A proline in a short helix lay at the centre of this site on the target, a GreA/GreB transcription elongation factor C-terminal domain-containing protein from Pseudomonadota. A 75-residue minibinder was fitted around it. Every structure and every effect on binding described here came from computation, not experiment.

Target: MSRAFVKETAESAPPPERMVDEGPNLVTPEGLAQIEAHIARIEASLKSEANVLLRETLARDLRYWEIRKSTAEVVTPPCDGTVSFGCTVTIERKGRQQTFRIVGVDEADASKGWISFRSPMAQAILGACVNDVIEENEPLGEVLIIDIKNIDT

Starting binder: SYLTPYQFRLHIVMIEPAVDYLGMLGIDVDIDDLLLMDVLQLEAFVRATLRSHYSDEEAEEGMREWSEMVERNMQ

Predicted starting complex, target first:
Amino acid sequence: MSRAFVKETAESAPPPERMVDEGPNLVTPEGLAQIEAHIARIEASLKSEANVLLRETLARDLRYWEIRKSTAEVVTPPCDGTVSFGCTVTIERKGRQQTFRIVGVDEADASKGWISFRSPMAQAILGACVNDVIEENEPLGEVLIIDIKNIDT
Amino acid sequence: SYLTPYQFRLHIVMIEPAVDYLGMLGIDVDIDDLLLMDVLQLEAFVRATLRSHYSDEEAEEGMREWSEMVERNMQ
């Protein structure tokens, strides 16, 4: 029956450094704004945070977002009928349709249907046109391109 | 593409071992969800899943065990 003091030791360890994707850092225009918002939020939190471990976490995250800002390459999709970075695509796979937007690594959000451009799904379909069938090894398999929406911006 | 052919193949072959490894621990994940993740998301997902059930040290051992499964499948 051991408790509280062992718990404090385990819970006080700082989190490890965040891994940075070393490939191209493509972002949407709103993705750059999000990076800048993360930096601003963290800087504001550091002004008032006294807890040493929470400050270490904030500082770690700030270092991450500063790197992401410095390497960001803003991209808007071309209006050329291809699956491109920043577009919204509808596919058919395993008899079901899915719609998702291809975005930067830091912008991925399953609840919004936003997938990283570096994901296996995105990598398989980038460059395809409507009605193309992409065949990949399992577990991805066959993907049919149903629709592509490229936003004029 | 933004991945070399080797990086793409490695990423693809990480997915089934992740499902299998977590399944051995009683944790069911949908393989189709993992296909929508990049490699860093996948690693973060597996690590976070392990940390929700195990200590930080045990979770890192699990990460090594998963990596070894991936390497065996590559050979």

The proline was target P120, cradled by F8, H11, I12 and I15 from the binder's first helix. The binder's second helix ran past target M121, P139 and L140, and its D32 formed salt bridges with target R93 and K94. This design served as the current lead at the outset.

F8Q replaced a binder ring that rested against target P120, Q123 and E136. It made no appreciable difference to predicted complex formation. The glutamine only grazed target Q123, which suggested that the ring's contacts had contributed little.

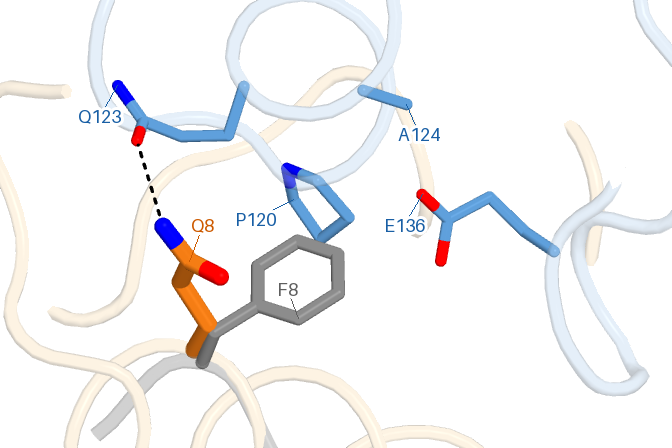
F8Q beside target P120, Q123 and E136, with the old side chain gray, the new one orange and target residues blue. Throughout, dashed lines are the polar contacts of just the one model drawn; a bond that most other predictions lack is treated as absent in the text.

In I31M+D38Q, the isoleucine had touched target P139, while the loop aspartate had hydrogen-bonded to target S116 and lain against R118. Versus the current lead, this mutant was predicted to bind more weakly. M31 still reached P139, and Q38 met target V105, S116 and R118 but lacked the hydrogen bond. Losing that bond and the negative charge near R118 was a plausible cause, though neither substitution was tested alone.

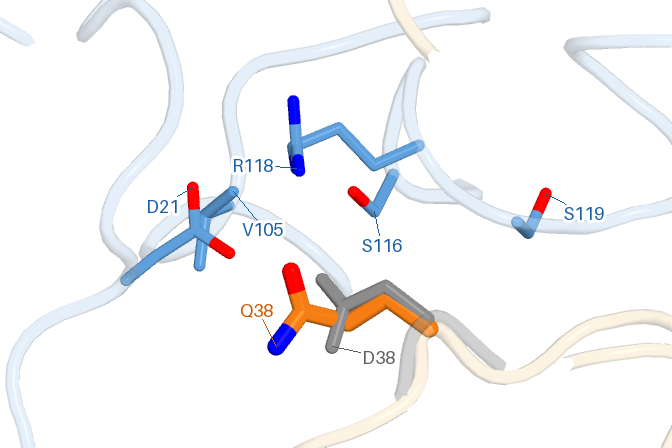
D38Q with target V105, S116 and R118.

F8R+L35W changed the same ring along with a leucine that touched target P139 and L140 and shared a backbone hydrogen bond with target M121. Predicted binding held. R8 merely brushed target Q123. W35 kept the leucine's contacts and added target P120, while binder I12, E16 and I31 lost their proline contacts, so gains and losses may have cancelled.

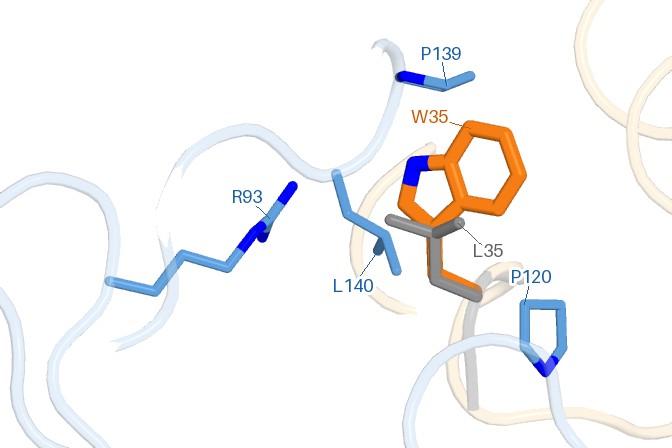
L35W with target P120, P139 and L140.

D38Y put an aromatic ring in place of the aspartate beside target S116 and R118. The result was a large loss in predicted complex formation. The binder could no longer be placed reliably, leaving no contacts to interpret. Tyrosine was probably too bulky for a spot that suited a short, charged hydrogen-bond acceptor.

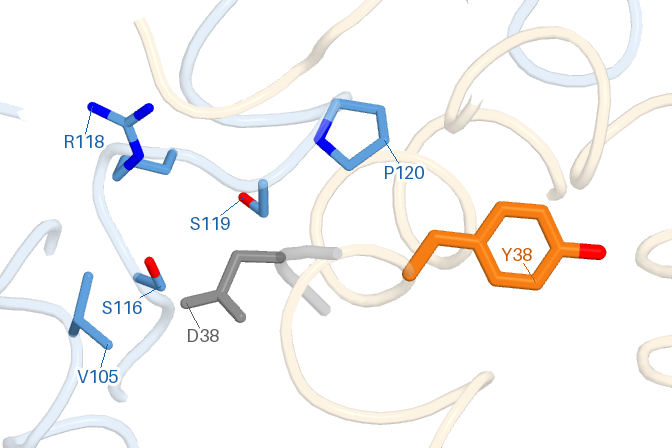
D38Y overlaid on the earlier pose, near target S116, R118 and S119.

L35D introduced an acid where leucine had covered target P139 and L140. The mutant was modelled as a weaker binder than the current lead. D35 kept the backbone bond and gained a salt bridge to target R93, but both it and binder I31 let go of P139. The ion pair apparently could not repay the lost nonpolar contact.

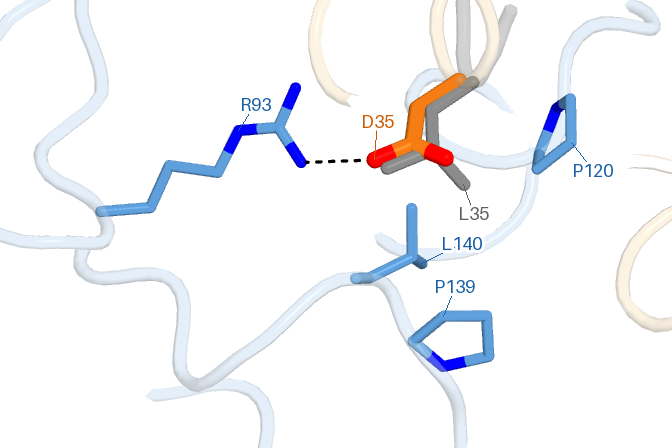
L35D with target R93, P139 and L140.

L35I exchanged that leucine, again over target P139 and L140, for its isomer. Expected binding stayed level. Isoleucine preserved both contacts and the backbone bond to target M121, suggesting that hydrophobic character mattered more here than exact shape.

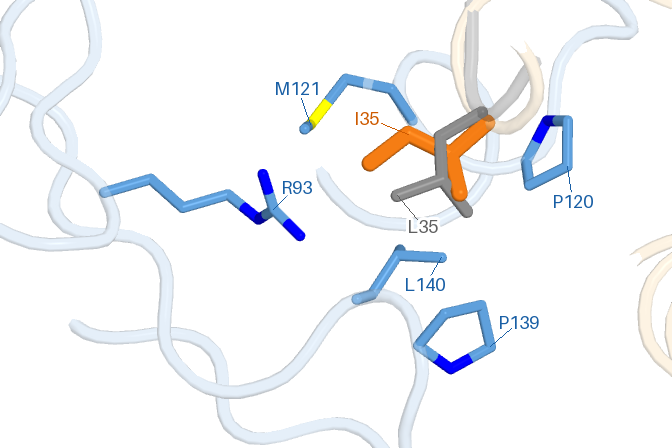
L35I with target M121, P139 and L140.

Y2W+D38Y altered a tyrosine lying against target L26 and F117, together with the aspartate bonded to target S116. Predicted complex formation suffered a large loss, and no dependable binding mode emerged. D38Y had done the same alone, so the mutant revealed little about tryptophan at position 2.

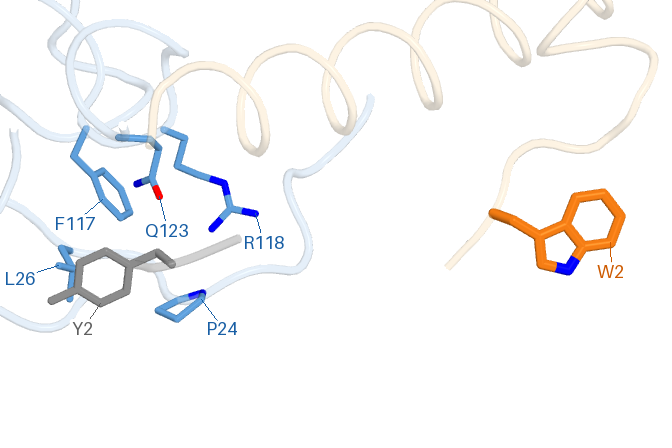
Y2W overlaid on the earlier pose, near target L26, F117 and R118.

Y2S+M37A shortened both the tyrosine at target L26 and F117 and a methionine that skimmed target S119 and P120. Against the current lead, computed binding was weaker. S2 made no lasting contact, whereas A37 skimmed the same residues as before. Loss of the aromatic contact seemed the likelier cause, although M37A could have contributed.

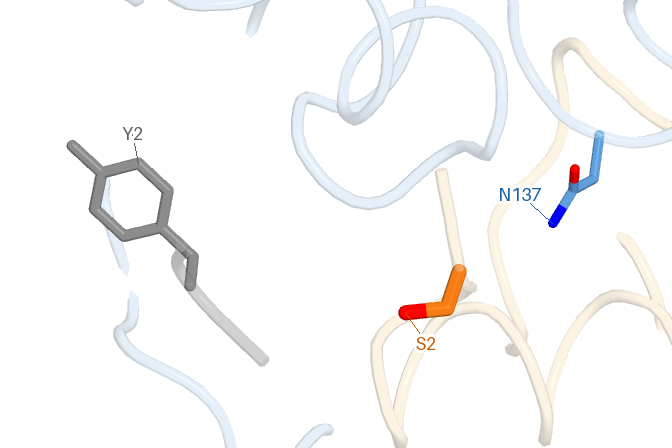
Y2S with target N137, the old binder overlaid on the new pose.

L3D+M37H replaced a leucine resting on target Q123 and the methionine at the edge of target S119 and P120. Predicted binding worsened. D3 lost steady contact with the target, and H37 remained marginal. Aspartate may have favored water over the surface leucine had covered, but this mutant, like the previous one, also lacked M37.

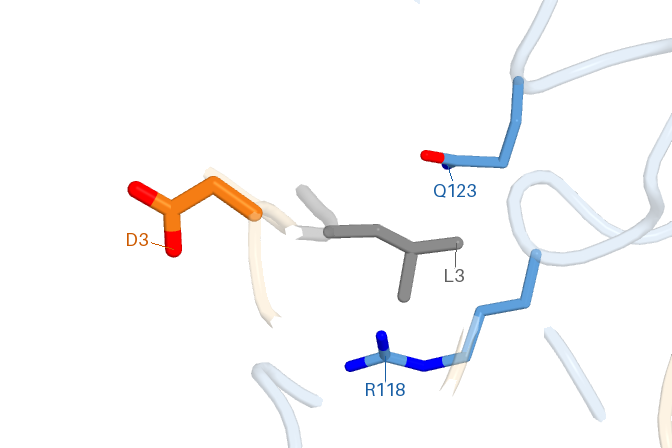
L3D with target R118 and Q123.

F8Y added a hydroxyl to the ring that touched target P120, Q123 and E136. The consequence for complex formation was a predicted gain. Y8 stayed against P120 and Q123 and hydrogen-bonded to E136, while binder L3 gained a backbone hydrogen bond to Q123. These polar contacts may have helped seat the binder's N-terminal end. F8Y became the current lead.

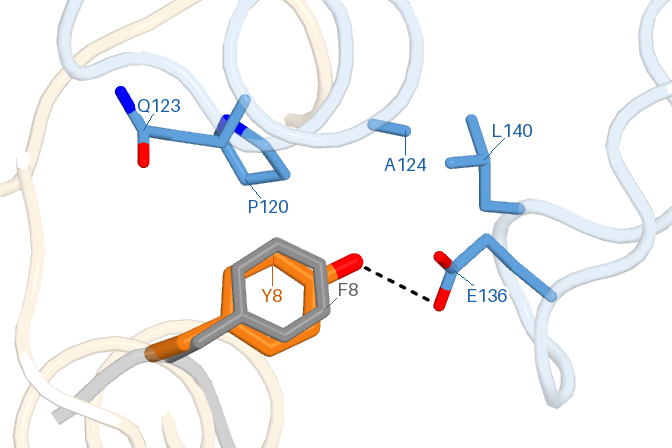
F8Y with target P120, Q123 and E136.

A48S changed an alanine in the binder's third helix that had no persistent target contact. The mutant and the current lead were predicted to bind alike. Serine stayed clear of the target too, which probably explained the indifference.

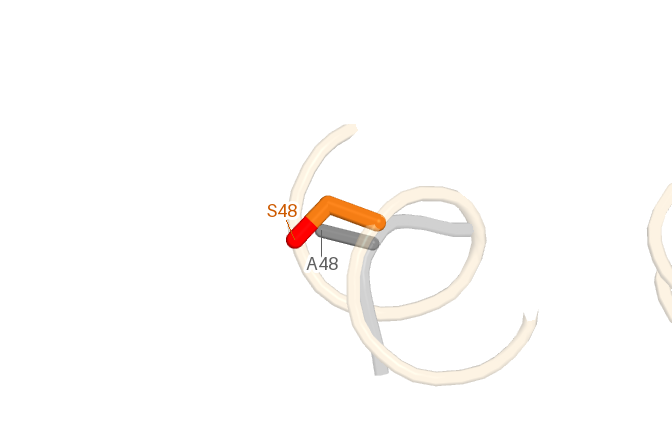
A48S, with no target residue close enough to draw.

L36E placed a charge where leucine had nestled against target I115 and M121. Computed binding worsened sharply, and the binder had no trustworthy placement. A carboxylate on this hydrophobic patch would likely have had to shed water without finding a compensating partner.

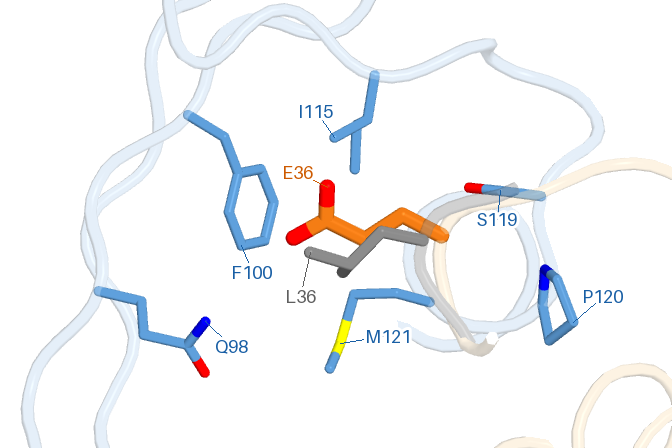
L36E overlaid on the earlier pose, near target F100, I115 and M121.

H11L+P17T replaced a histidine touching target P120 and a first-helix proline that made no steady target contact. Predicted complex formation showed a gain. L11 lay against P120, binder I15 and L35 gained contact with it, and binder I12 reached target P139. T17 stayed off the target. Leucine may have suited the nonpolar proline ring better, and removing the binder's own proline may have regularized its helix, but the effects were not separated. Both substitutions joined F8Y in the current lead.

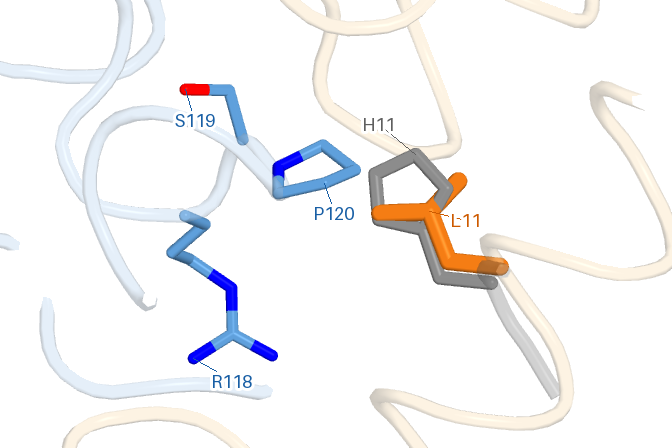
H11L with target R118, S119 and P120.

Y8H+E16Y changed the tyrosine bonded to target E136 and a glutamate touching target P139. Modelled binding was about the same as for the current lead. H8 lost steady contact with the target, while Y16 kept P139. Either position 8 mattered little in this background or Y16 compensated.

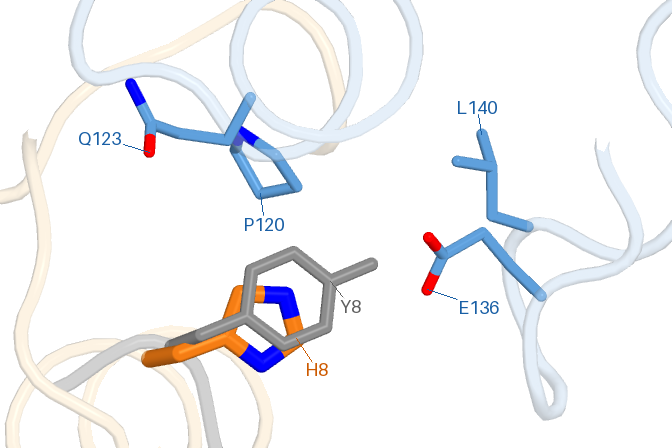
Y8H with target P120, Q123 and E136.

Y2W alone enlarged a tyrosine that by then touched target L26, F117 and L126 and made backbone hydrogen bonds to target R118 and Q123. Predicted binding held. W2 kept those bonds, F117 and L126, and traded L26 for target S84, F85, I102 and A122. Binder L35 meanwhile lost target P120, and binder L36 lost target F100, perhaps offsetting the broader contact.

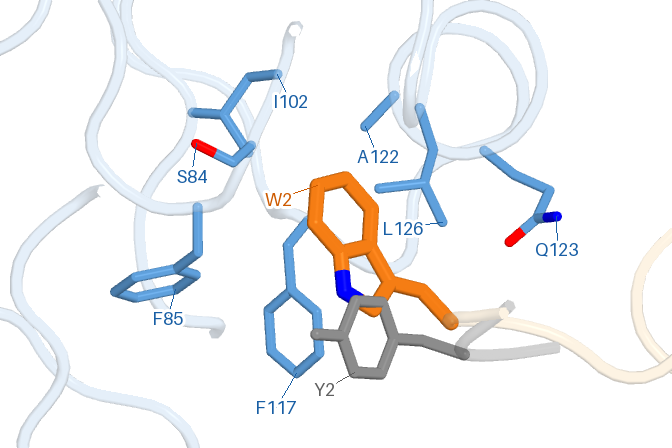
Y2W with target F85, I102, F117 and L126.

Q7E+D38F replaced a glutamine that grazed target R118 and the aspartate bonded to target S116. The computed effect on complex formation was a large loss, with no credible arrangement of the two chains. The parallel with D38Y pointed to the aromatic ring at position 38, though Q7E was not isolated.

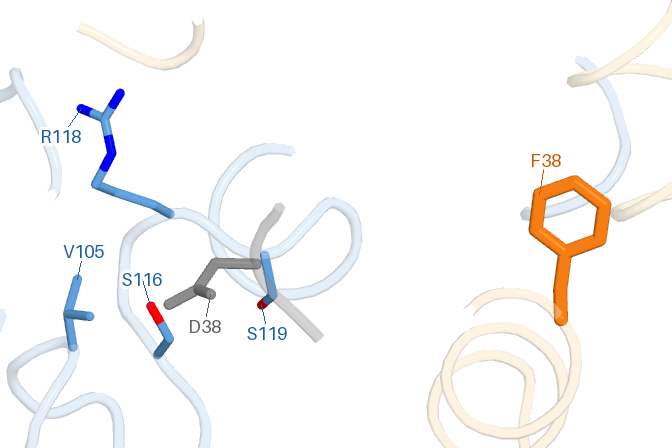
D38F overlaid on the earlier pose, near target V105, S116 and R118.

Y8M+L40V changed the tyrosine at target P120, Q123 and E136 and a leucine against target M19 and D21. The mutant roughly matched the current lead in predicted binding. M8 retained only P120 and V40 only M19, so the surrendered contacts were probably peripheral.

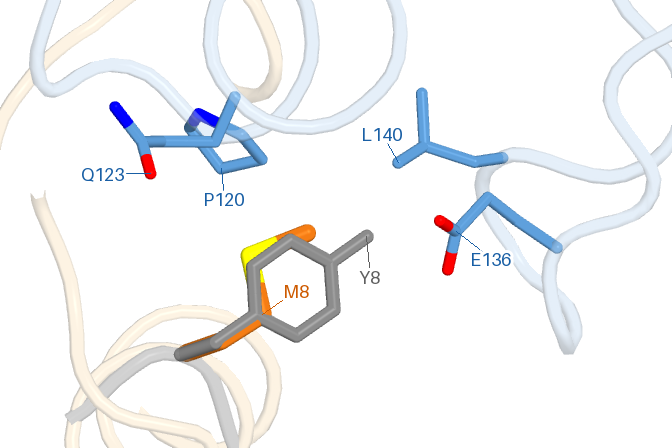
Y8M with target P120, Q123 and E136.

N73R altered an asparagine in the binder's fourth helix, with no regular target contact. Expected binding was essentially unchanged. The arginine found no partner on the target either, as suited a position outside the interface.

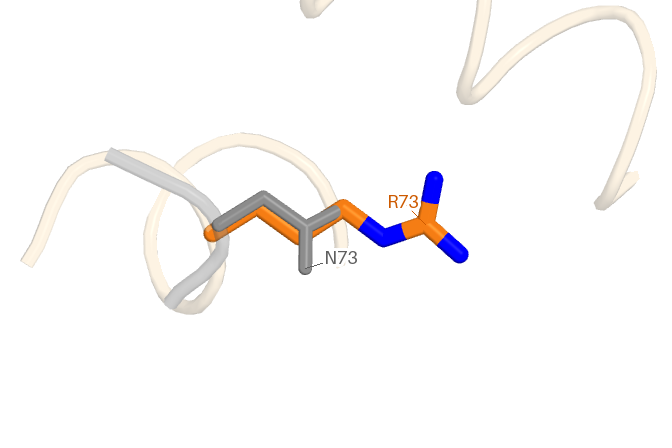
N73R, with no target residue within drawing range.

Y8F removed the hydroxyl that bonded to target E136, restoring the original residue. It made no clear difference to predicted complex formation. F8 touched target P120, Q123 and E136 without the hydrogen bond. The contacts did not explain why tyrosine had helped earlier, and its advantage may have depended on the background.

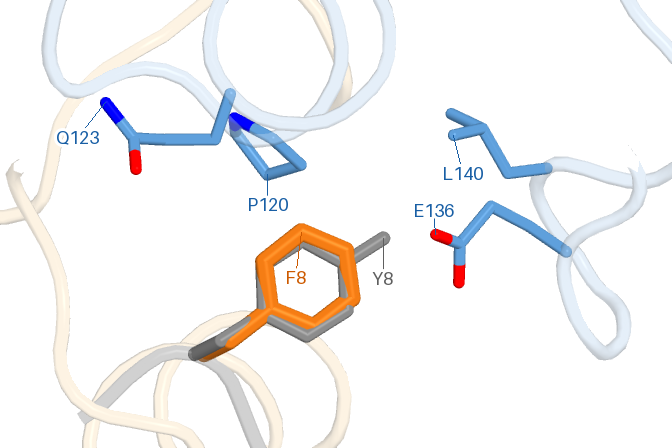
Y8F with target P120, Q123 and E136.

The best design overall was F8Y+H11L+P17T. Its modelled interface was confident, and it was predicted to bind far better than the starting binder.

Final binder: SYLTPYQYRLLIVMIETAVDYLGMLGIDVDIDDLLLMDVLQLEAFVRATLRSHYSDEEAEEGMREWSEMVERNMQ

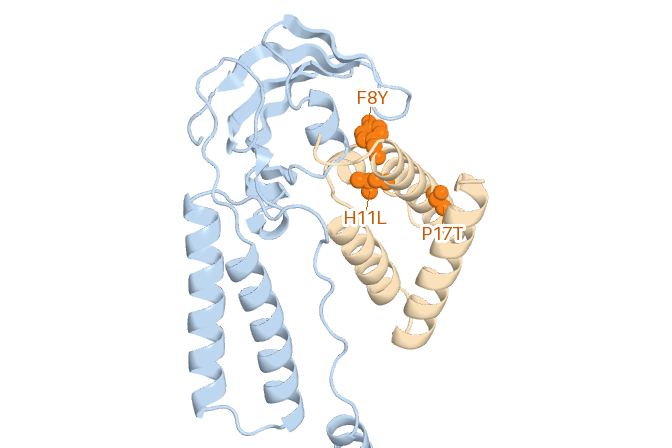
The whole final complex, with the target pale blue, the binder pale orange and side chains that differ from the start as orange spheres.

The predictions favored hydrophobic cover for target P120 and P139, supplied by binder L11, I12, I15, I31 and L35, with L11 and T17 supported only as a pair. Binder position 36 called for a nonpolar side chain such as leucine against target F100, I115 and M121. Position 35 accepted leucine, isoleucine or, alongside F8R, tryptophan. At position 38 the predictions favored aspartate, bonded to target S116 beside R118. The salt bridges from binder D32 to target R93 and K94 persisted but were never tested.

At the binder's N-terminus, the predictions favored an aromatic residue at position 2 against target F117 and leucine at position 3 against target Q123, although the evidence for keeping them came from mutants that also changed M37. Position 8 was permissive, with tyrosine a reasonable choice, and the substitutions at 48 and 73 were neutral. The changes to avoid were acids at 35 and 36, aromatic rings at 38 and, less certainly, small polar residues at 2 and 3.